# Side-chain choices in a minibinder for a Spirochaetales kinase domain

The target is a protein kinase domain-containing protein from Spirochaetales, possibly just one domain of it: MLELNSCISLSDKDYQLEKLLGKGKGGYSYLASCGGSFFVLKQIHHEPCSYYQFGNKIMAELNDYERLKNAGIRIPLMIAHDVQNERILKEYIDGSTIEQLAKENLVKPEYIAQVEEMCRKLYPLHLNIDYYPTNFIVQNGLLYYIDYECNEYSDEWNFENWGKKYWS

The starting design is a 64-residue helical minibinder: SEERERRKQAVLREHNEAMAELMARARAGISPAETERLAKIIEFRFKQLIIDVLGGDPELEEFV

A model of the two together, with the target as the first chain:
Amino acid sequence: MLELNSCISLSDKDYQLEKLLGKGKGGYSYLASCGGSFFVLKQIHHEPCSYYQFGNKIMAELNDYERLKNAGIRIPLMIAHDVQNERILKEYIDGSTIEQLAKENLVKPEYIAQVEEMCRKLYPLHLNIDYYPTNFIVQNGLLYYIDYECNEYSDEWNFENWGKKYWS
Amino acid sequence: SEERERRKQAVLREHNEAMAELMARARAGISPAETERLAKIIEFRFKQLIIDVLGGDPELEEFV
């Protein structure tokens, strides 16, 4: 875990860590600033957990980013990365999560239409993403998938059969 | 609740057993790429099952 209000050097720029946005299995995500602009800096971690974990997390995330970008999915632009320190710098999407909107009964049909469009692009490629609502932000009416994780398709975990129940 | 905790522990046990079996297959010679592919499937399944057990409860971050 990185120290807040510290600076992290990445691609010859310094980023000040403003606050912790979240912690997950894959890492810690921070709001970071440089030159008056905001970004998300993800620090991958390998902290012990109650179950086995496998794989090279940073390389998997870089590969997943390219798969989603090539599929035409609206995701935060990856601005830079540091394989040695396992860091990813990406666009900050400033908006409401689908989780927050769902709690307030504010999930609009056009947001559903946009994730369904993502499915139309992903399913033929034998891909799913994590359809849980915390992974989506609406900014100016546009839906973003704000994680890079993508997985082998299965009916069990697709949007219609699994994710959609959490969007309402 | 006690039922929710029991179901969570069952999912954890199933996950750890699946990963241990995958580890044994890796030692028996399946490729590193196939090992990583299967591990990702197992991990994603675990995450989605835990979300379902917790009813979308944010406690999930403490386990993943």
């Amino acid at each position: 875990m990185l120290e807040l209000n510290s600076c992290i050097s990445l691609s010859d720029k310094d980023y000040q860590l403003e606050k912790l946005l979240g912690k997950g299995k894959g890492g810690y995500s921070y709001l970071a600033s440089c030159g008056g602009s905001f970004f998300v800096l993800k620090q991958i971690h390998h902290e012990p957990c109650s179950y086995y974990q496998f794989g090279n997390k940073i390389m998997a995330e870089l590969n997943d980013y390219e798969r989603l970008k090539n599929a035409g999915i609206r995701i935060p632009l990856m601005i830079a990365h540091d394989v040695q320190n396992e860091r990813i710098l990406k666009e900050y999407i400033d908006g409401s999560t689908i989780e927050q909107l769902a709690k307030e009964n504010l999930v609009k049909p056009e947001y559903i239409a946009q994730v369904e469009e993502m499915c139309r692009k992903l399913y033929p490629l034998h891909l799913n993403i994590d359809y849980y609502p915390t992974n989506f932000i609406v900014q100016n009416g546009l839906l973003y998938y704000i994680d890079y994780e993508c997985n082998e398709y299965s009916d069990e975990w697709n949007f219609e059969n699994w994710g959609k129940k959490y969007w309402s | 609740s006690e039922e929710r905790e029991r179901r969570k522990q069952a999912v954890l046990r199933e996950h750890n057993e699946a990963m241990a079996e995958l580890m044994a297959r890796a030692r028996a010679g399946i490729s590193p790429a196939e090992t990583e592919r299967l591990a990702k499937i197992i991990e994603f399944r675990f995450k989605q099952l835990i979300i379902d057990v917790l009813g979308g409860d944010p406690e999930l971050e403490e386990f993943v």

The site consists mostly of loops. On the target, Y51, Y52 and F54 form one aromatic patch and Y132, W157, W162 and Y166 another, while D64, D130, E149 and E152 supply negative charge. The binder's helix 1 meets the first patch, helix 2 reaches both patches and the acidic residues, and the tail after helix 3 pairs with the backbone of target K25.

All the structures and binding effects here are inferred by computation, and none has been measured. Each step makes one or more swaps in the parent, the best design so far.

1. What happens with M23F in helix 1 and K40E in helix 2? The pair is predicted to be severely damaging. In the parent, M23 rests on target F54, while K40 forms a salt bridge with target D64 and a hydrogen bond to the C150 backbone. Glutamate could be repelled by D64, despite target R67 nearby, but the variant cannot be placed reliably and neither swap is isolated.

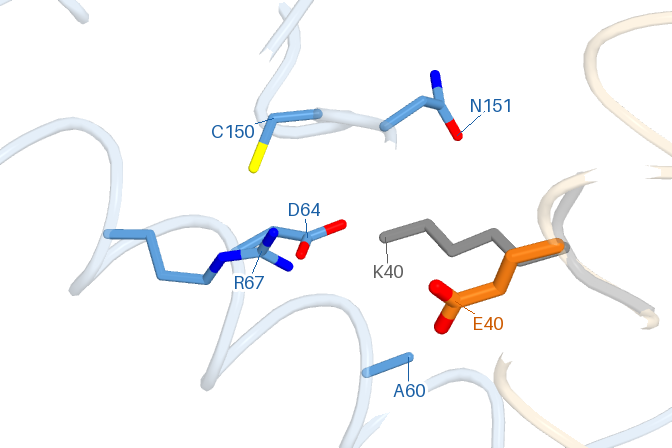
K40E is overlaid on the parent's pose near target D64, R67 and C150, with the old side chain gray, the new one orange and target residues blue. The close-ups each come from a single predicted structure, whose polar contacts are dashed; only those that persist from model to model count as bonds in the text.

2. Does E61A, in helix 3, make a difference? It is predicted to be advantageous, and the variant becomes the parent. The glutamate only grazes target K23, and alanine makes no lasting contact, so the contacts do not explain the gain.

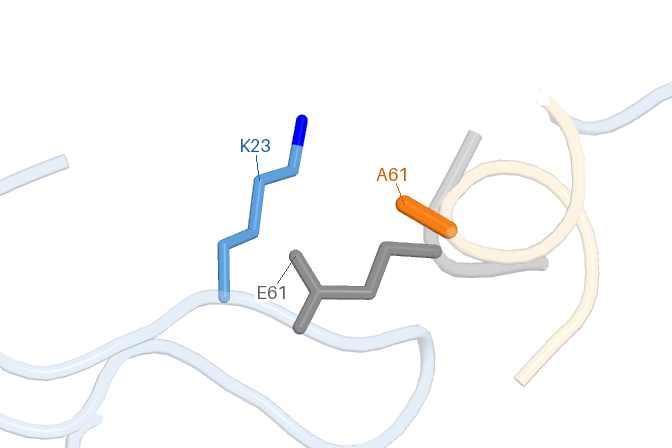
E61A is shown beside target K23.

3. How about H15V in helix 1, with R37K and K47R in helix 2? The prediction is that they are highly damaging. The parent's H15 touches target Y51 and bonds to the Y52 backbone, its R37 pairs with target E152, and its K47 bridges target D130 and E149. Both positive charges survive, so side-chain shape may matter, though there is no trustworthy bound structure to inspect.

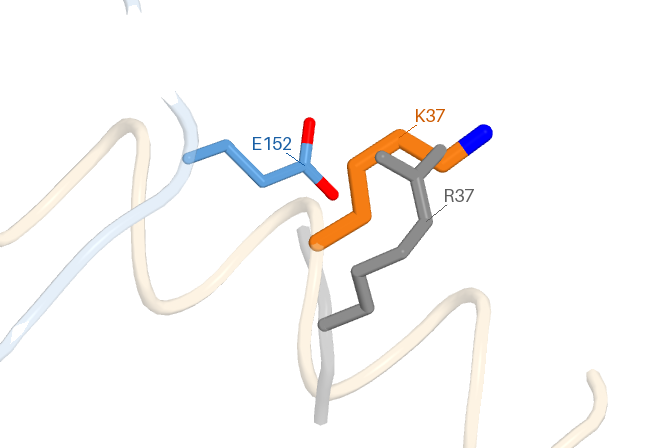
R37K is overlaid on the parent's pose beside target E152.

4. What follows from R37N in helix 2 and F63V in helix 3? Together they are predicted to be very damaging. R37's salt bridge to target E152 disappears, as do F63's packing and backbone hydrogen bond with target Y51. Neither shorter replacement holds a contact, and binder V64 loses its backbone pairing with target K25.

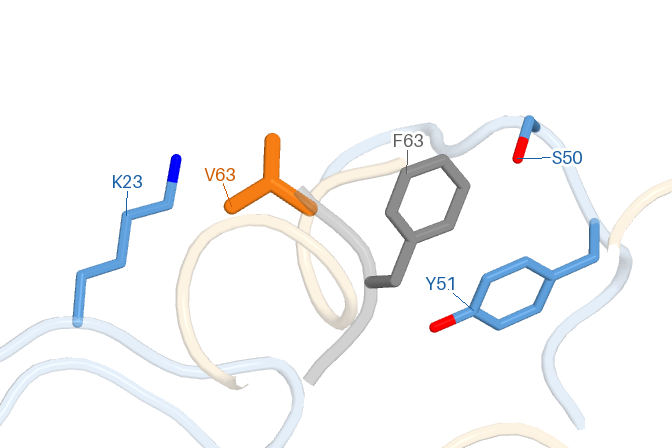
F63V appears with target K23, S50 and Y51.

5. Suppose helix 2 takes Q48M and I51Y: what then? This is predicted to be advantageous, and both swaps enter the parent. Methionine lies against target W157 and W162, as glutamine does. The binder's new Y51 keeps isoleucine's contact with target Y132 and W162, exchanges packing on Y166 for a backbone hydrogen bond, and gains a hydrogen bond to target D130. A ring with a hydroxyl plausibly suits aromatics bordered by an acid, although either swap may contribute.

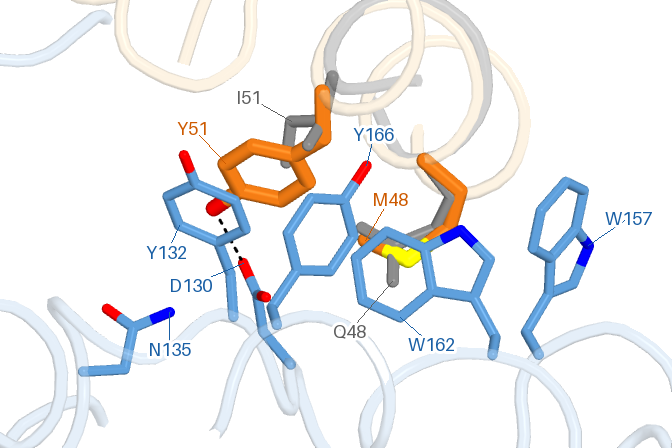
I51Y and Q48M are shown among target D130, Y132, W157, W162 and Y166.

6. How does helix 1 take L12Y? The swap is predicted to be damaging. Leucine's packing against target Y51 gives way to a hydrogen bond with target S50, and binder I41 parts from target E152. The new polar contact apparently fails to repay the lost packing.

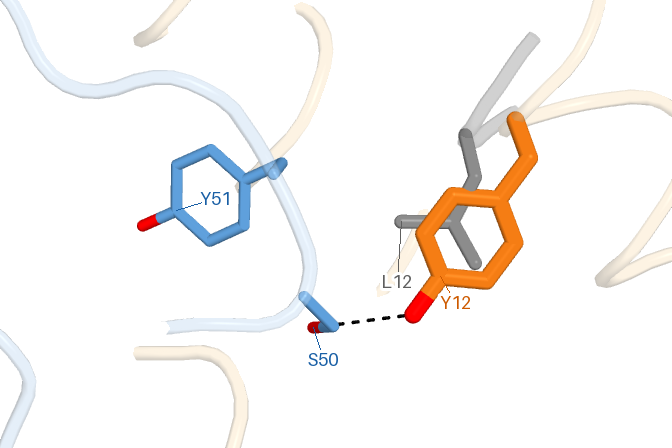
L12Y is drawn beside target S50 and Y51.

7. What do K40V, I41L and Y51T do to helix 2? They are predicted to be severely damaging. Valine cannot make lysine's bonds to target D64 and C150, and L41 only brushes target E152, where I41 packs. Threonine still touches target Y132 and W162 but no longer reaches D130. Salt bridges from binder R37 and R45 also vanish, suggesting a broad loss of polar anchoring.

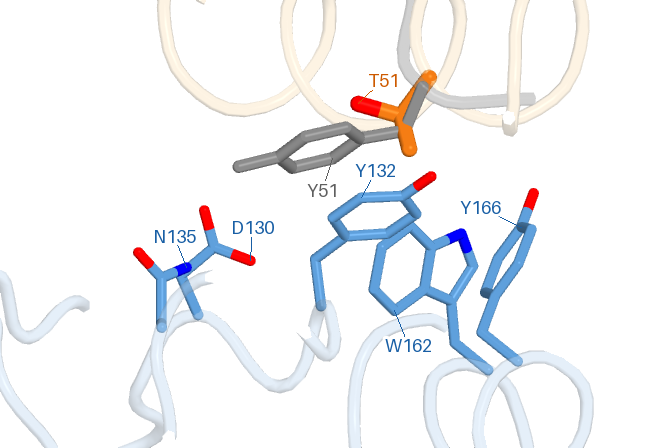
Binder Y51T is shown with target D130, Y132, W162 and Y166.

8. And H15V by itself? It is predicted to be tolerated, with no clear change, so the parent stays. Valine keeps the packing on target Y51 but gives up the hydrogen bond to the Y52 backbone, and nearby contacts rearrange. This points toward R37K, K47R or the combination as the trouble in step 3, although the parent has since changed.

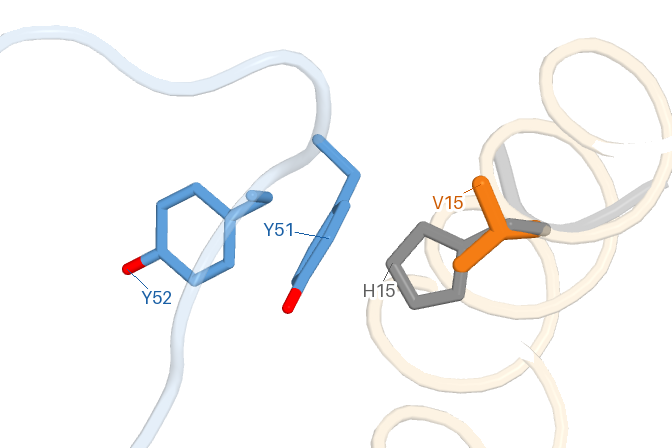
H15V appears next to target Y51 and Y52.

9. Does shortening an acid in helix 3, through E62D, matter? The swap is predicted to be tolerated, leaving things about level, and is not kept. Both side chains carry the same charge and merely skim target Y51, so little seems to be at stake.

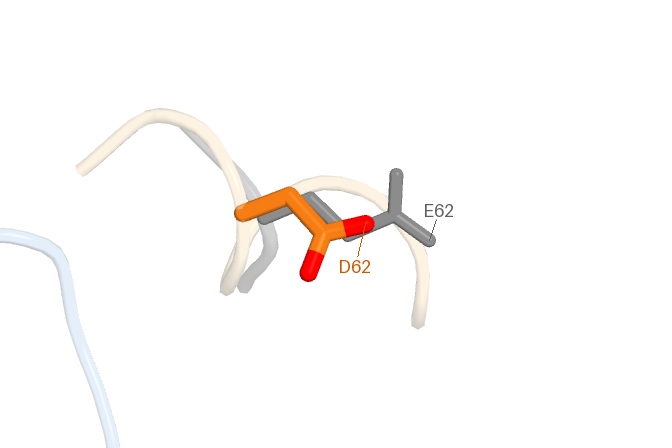
E62D is shown with no target residue near enough to draw.

10. What if H15F and N16L in helix 1 accompany Y51M in helix 2? A strongly damaging effect is predicted. F15 still meets target Y51, but both helix 1 positions lose their hydrogen bonds to the target Y52 backbone, and L16 has no stable contact. Methionine covers target Y132 and W162 without bonding to D130. Each swap removes a polar group, which may explain the combined cost.

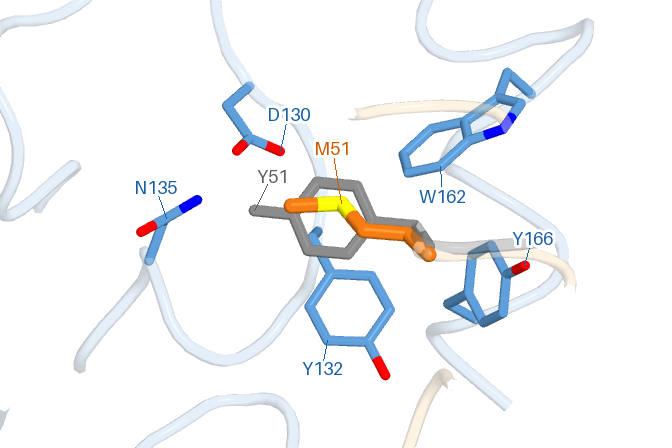
Binder Y51M is drawn among target D130, Y132, W162 and Y166.

11. What comes of L12I, which moves a side-chain branch in helix 1? It is predicted to be tolerated, with essentially no change, and the parent stands. Isoleucine touches target Y51 more lightly than leucine, and binder H15 and F63 each lose a contact with that tyrosine. This patch seems to allow some rearrangement.

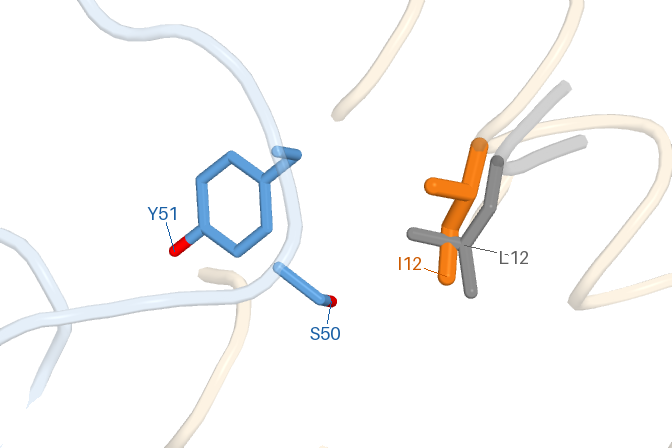
L12I is shown near target S50 and Y51.

12. How does a swap in each helix fare, with L12F, D52L and E62Q? The set is predicted to be highly damaging. Position 12 still packs against target Y51, and position 62 remains peripheral. Leucine at 52, however, forfeits aspartate's hydrogen bonds to target W162 and Y166 and its salt bridge to K165. That is the likeliest cause, though it is not tested alone.

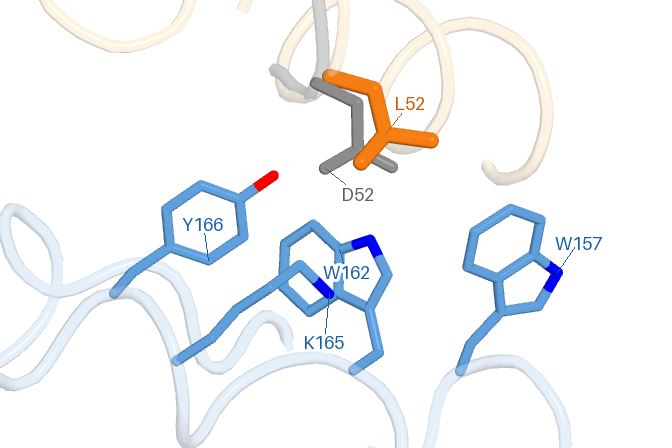
D52L appears with target W157, W162, K165 and Y166.

13. What would you expect from E36R, R37Y and L49A in helix 2? They are predicted to be damaging. Position 36 stays against target F54, but Y37 offers target E152 a hydrogen bond in place of a salt bridge, and alanine scarcely reaches target W157, leucine's packing partner. Binder R45 also loses its bridge to target E156. Reduced charge pairing and thinner packing may both count.

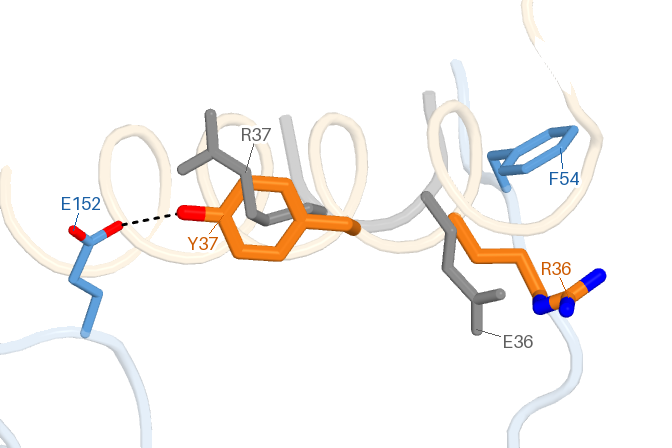
R37Y and E36R are shown with target F54 and E152.

14. What if L12I returns, with M48S in helix 2 and F63Y in helix 3? The combination is predicted to be advantageous, and all three are carried forward. I12 and Y63 both keep packing against target Y51. Serine retains methionine's contact with target W162 but leaves W157, which binder I41 and R45 now meet, while binder F44 gains target W162. A small residue at 48 may let its neighbours settle against the tryptophans, but its share is not isolated.

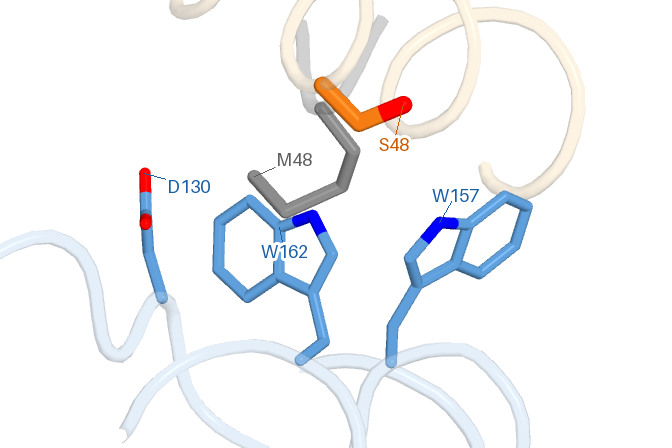
M48S is drawn near target D130, W157 and W162.

15. Where do N16R in helix 1 and R37Q and K40L in helix 2 lead? They are predicted to be severely damaging, and no dependable bound arrangement emerges. The parent's N16 bonds to the backbone of target S50 and Y52, while its R37 and K40 pair with target E152 and D64. Removing two positive charges opposite those acids is a plausible cause.

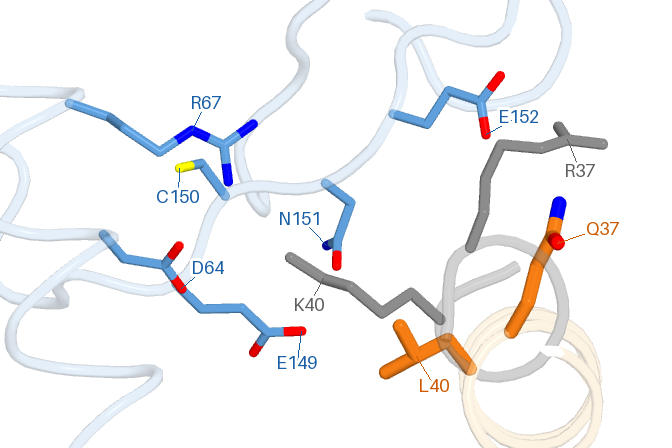
K40L and R37Q are overlaid on the parent's pose near target D64, R67, C150 and E152.

16. How does helix 2 respond to K40N, K47H and Y51I? This trio is predicted to be very damaging. Asparagine loses lysine's links to target D64 and C150. Histidine hydrogen-bonds to target D130, but the salt bridges to D130 and E149 are gone. Isoleucine packs among the target's aromatics without tyrosine's bond to D130. All three appear to loosen the hold on the acidic residues.

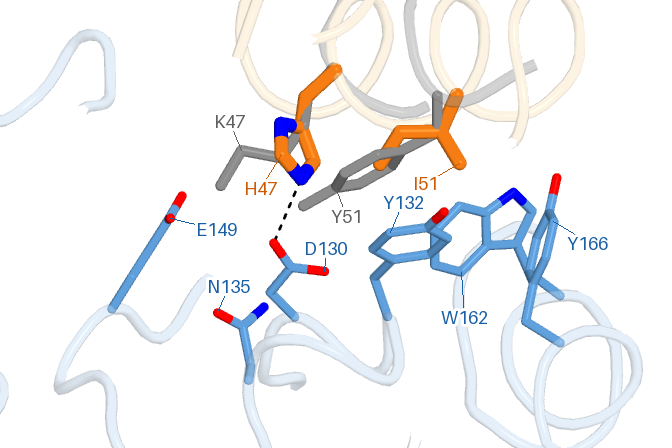
Binder Y51I and K47H appear with target D130, Y132, E149, W162 and Y166.

17. What about F44I alone, in the middle of helix 2? This single swap is predicted to be strongly damaging. Phenylalanine spans target D130, W157 and W162, whereas isoleucine meets N151 and W157. Binder K40 also loses its salt bridge to target D64. The broad, flat ring probably seats the helix in a way that a branched hydrophobic side chain cannot.

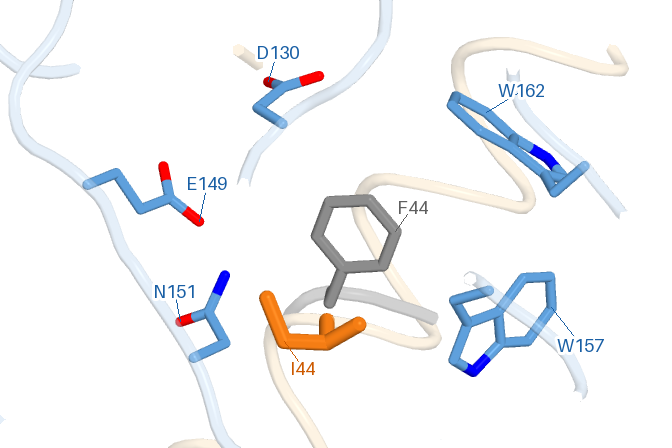
F44I is shown among target D130, N151, W157 and W162.

18. Do E36D and R45N, both in helix 2, change the picture? They are predicted to be highly damaging. Aspartate hardly reaches target F54, on which glutamate rests, and asparagine replaces arginine's packing on target W157 with a hydrogen bond. Binder I41 and F44 each lose a tryptophan contact too. The longer side chains may be valuable for the packing surface they provide.

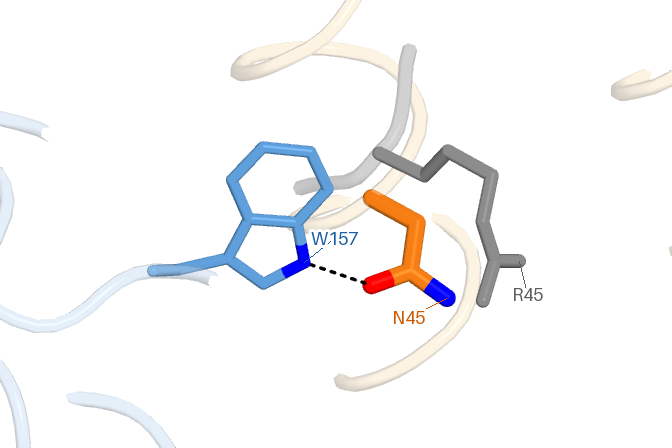
R45N is drawn beside target W157.

19. What is the effect of A39G and E43Q in helix 2? The prediction is a severely damaging one. Glycine gives up most of alanine's contact with target F54, while glutamine keeps the hydrogen bond to that residue's backbone and adds packing. Binder R37 stops packing on target E152. These modest changes hardly explain so large a cost, though glycine may also destabilize the helix.

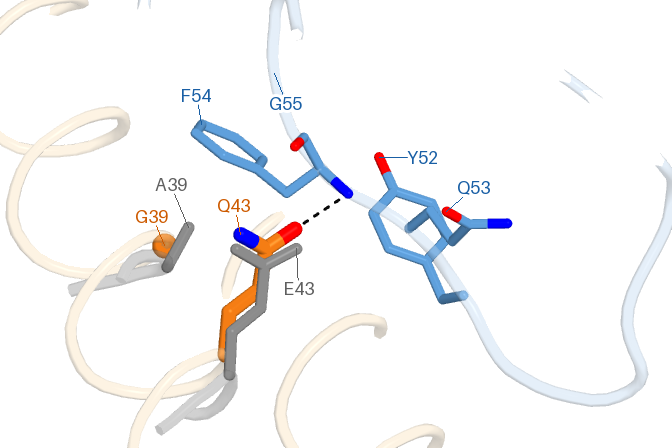
E43Q and A39G appear with target Y52, Q53, F54 and G55.

The best design is the parent made in step 14. It carries L12I, Q48S, I51Y, E61A and F63Y relative to the start, and is predicted to be far better, with a confidently modelled interface.

Its sequence is: SEERERRKQAVIREHNEAMAELMARARAGISPAETERLAKIIEFRFKSLIYDVLGGDPELAEYV

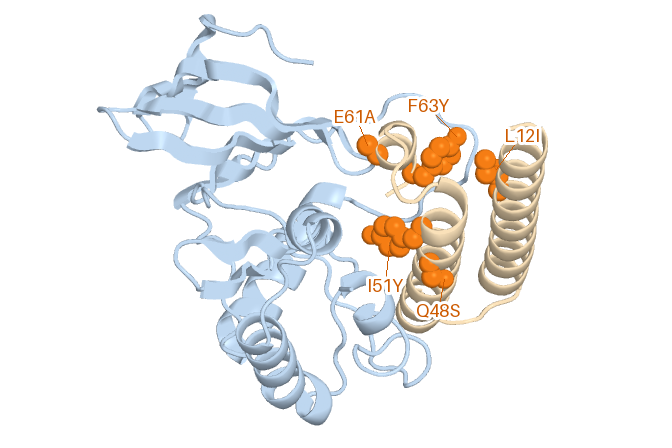
The final complex shows the target in pale blue and the binder in pale orange, with side chains that differ from the start as orange spheres.

So what does this target want? The predictions favor an interface carried by helix 2, with phenylalanine at binder position 44 against the target's tryptophans, the clearest lesson from a single swap. Combined swaps suggest keeping binder R37, K40 and K47 opposite the target's acids, tyrosine at 51 to reach target D130, and aspartate at 52 to bond with target Y166. They are also consistent with a small serine at 48, alanine at 39, and long side chains at 36 and 45.

Around target Y51 and Y52, the predictions favor leucine or isoleucine at binder position 12, a hydrogen-bonding asparagine at 16 and an aromatic ring at 63. Alanine is preferred to glutamate at 61, and positions 15 and 62 allow some latitude. They disfavor tyrosine at 12, isoleucine at 44, and combinations that remove the binder's positive anchors or its polar groups at 51 and 52.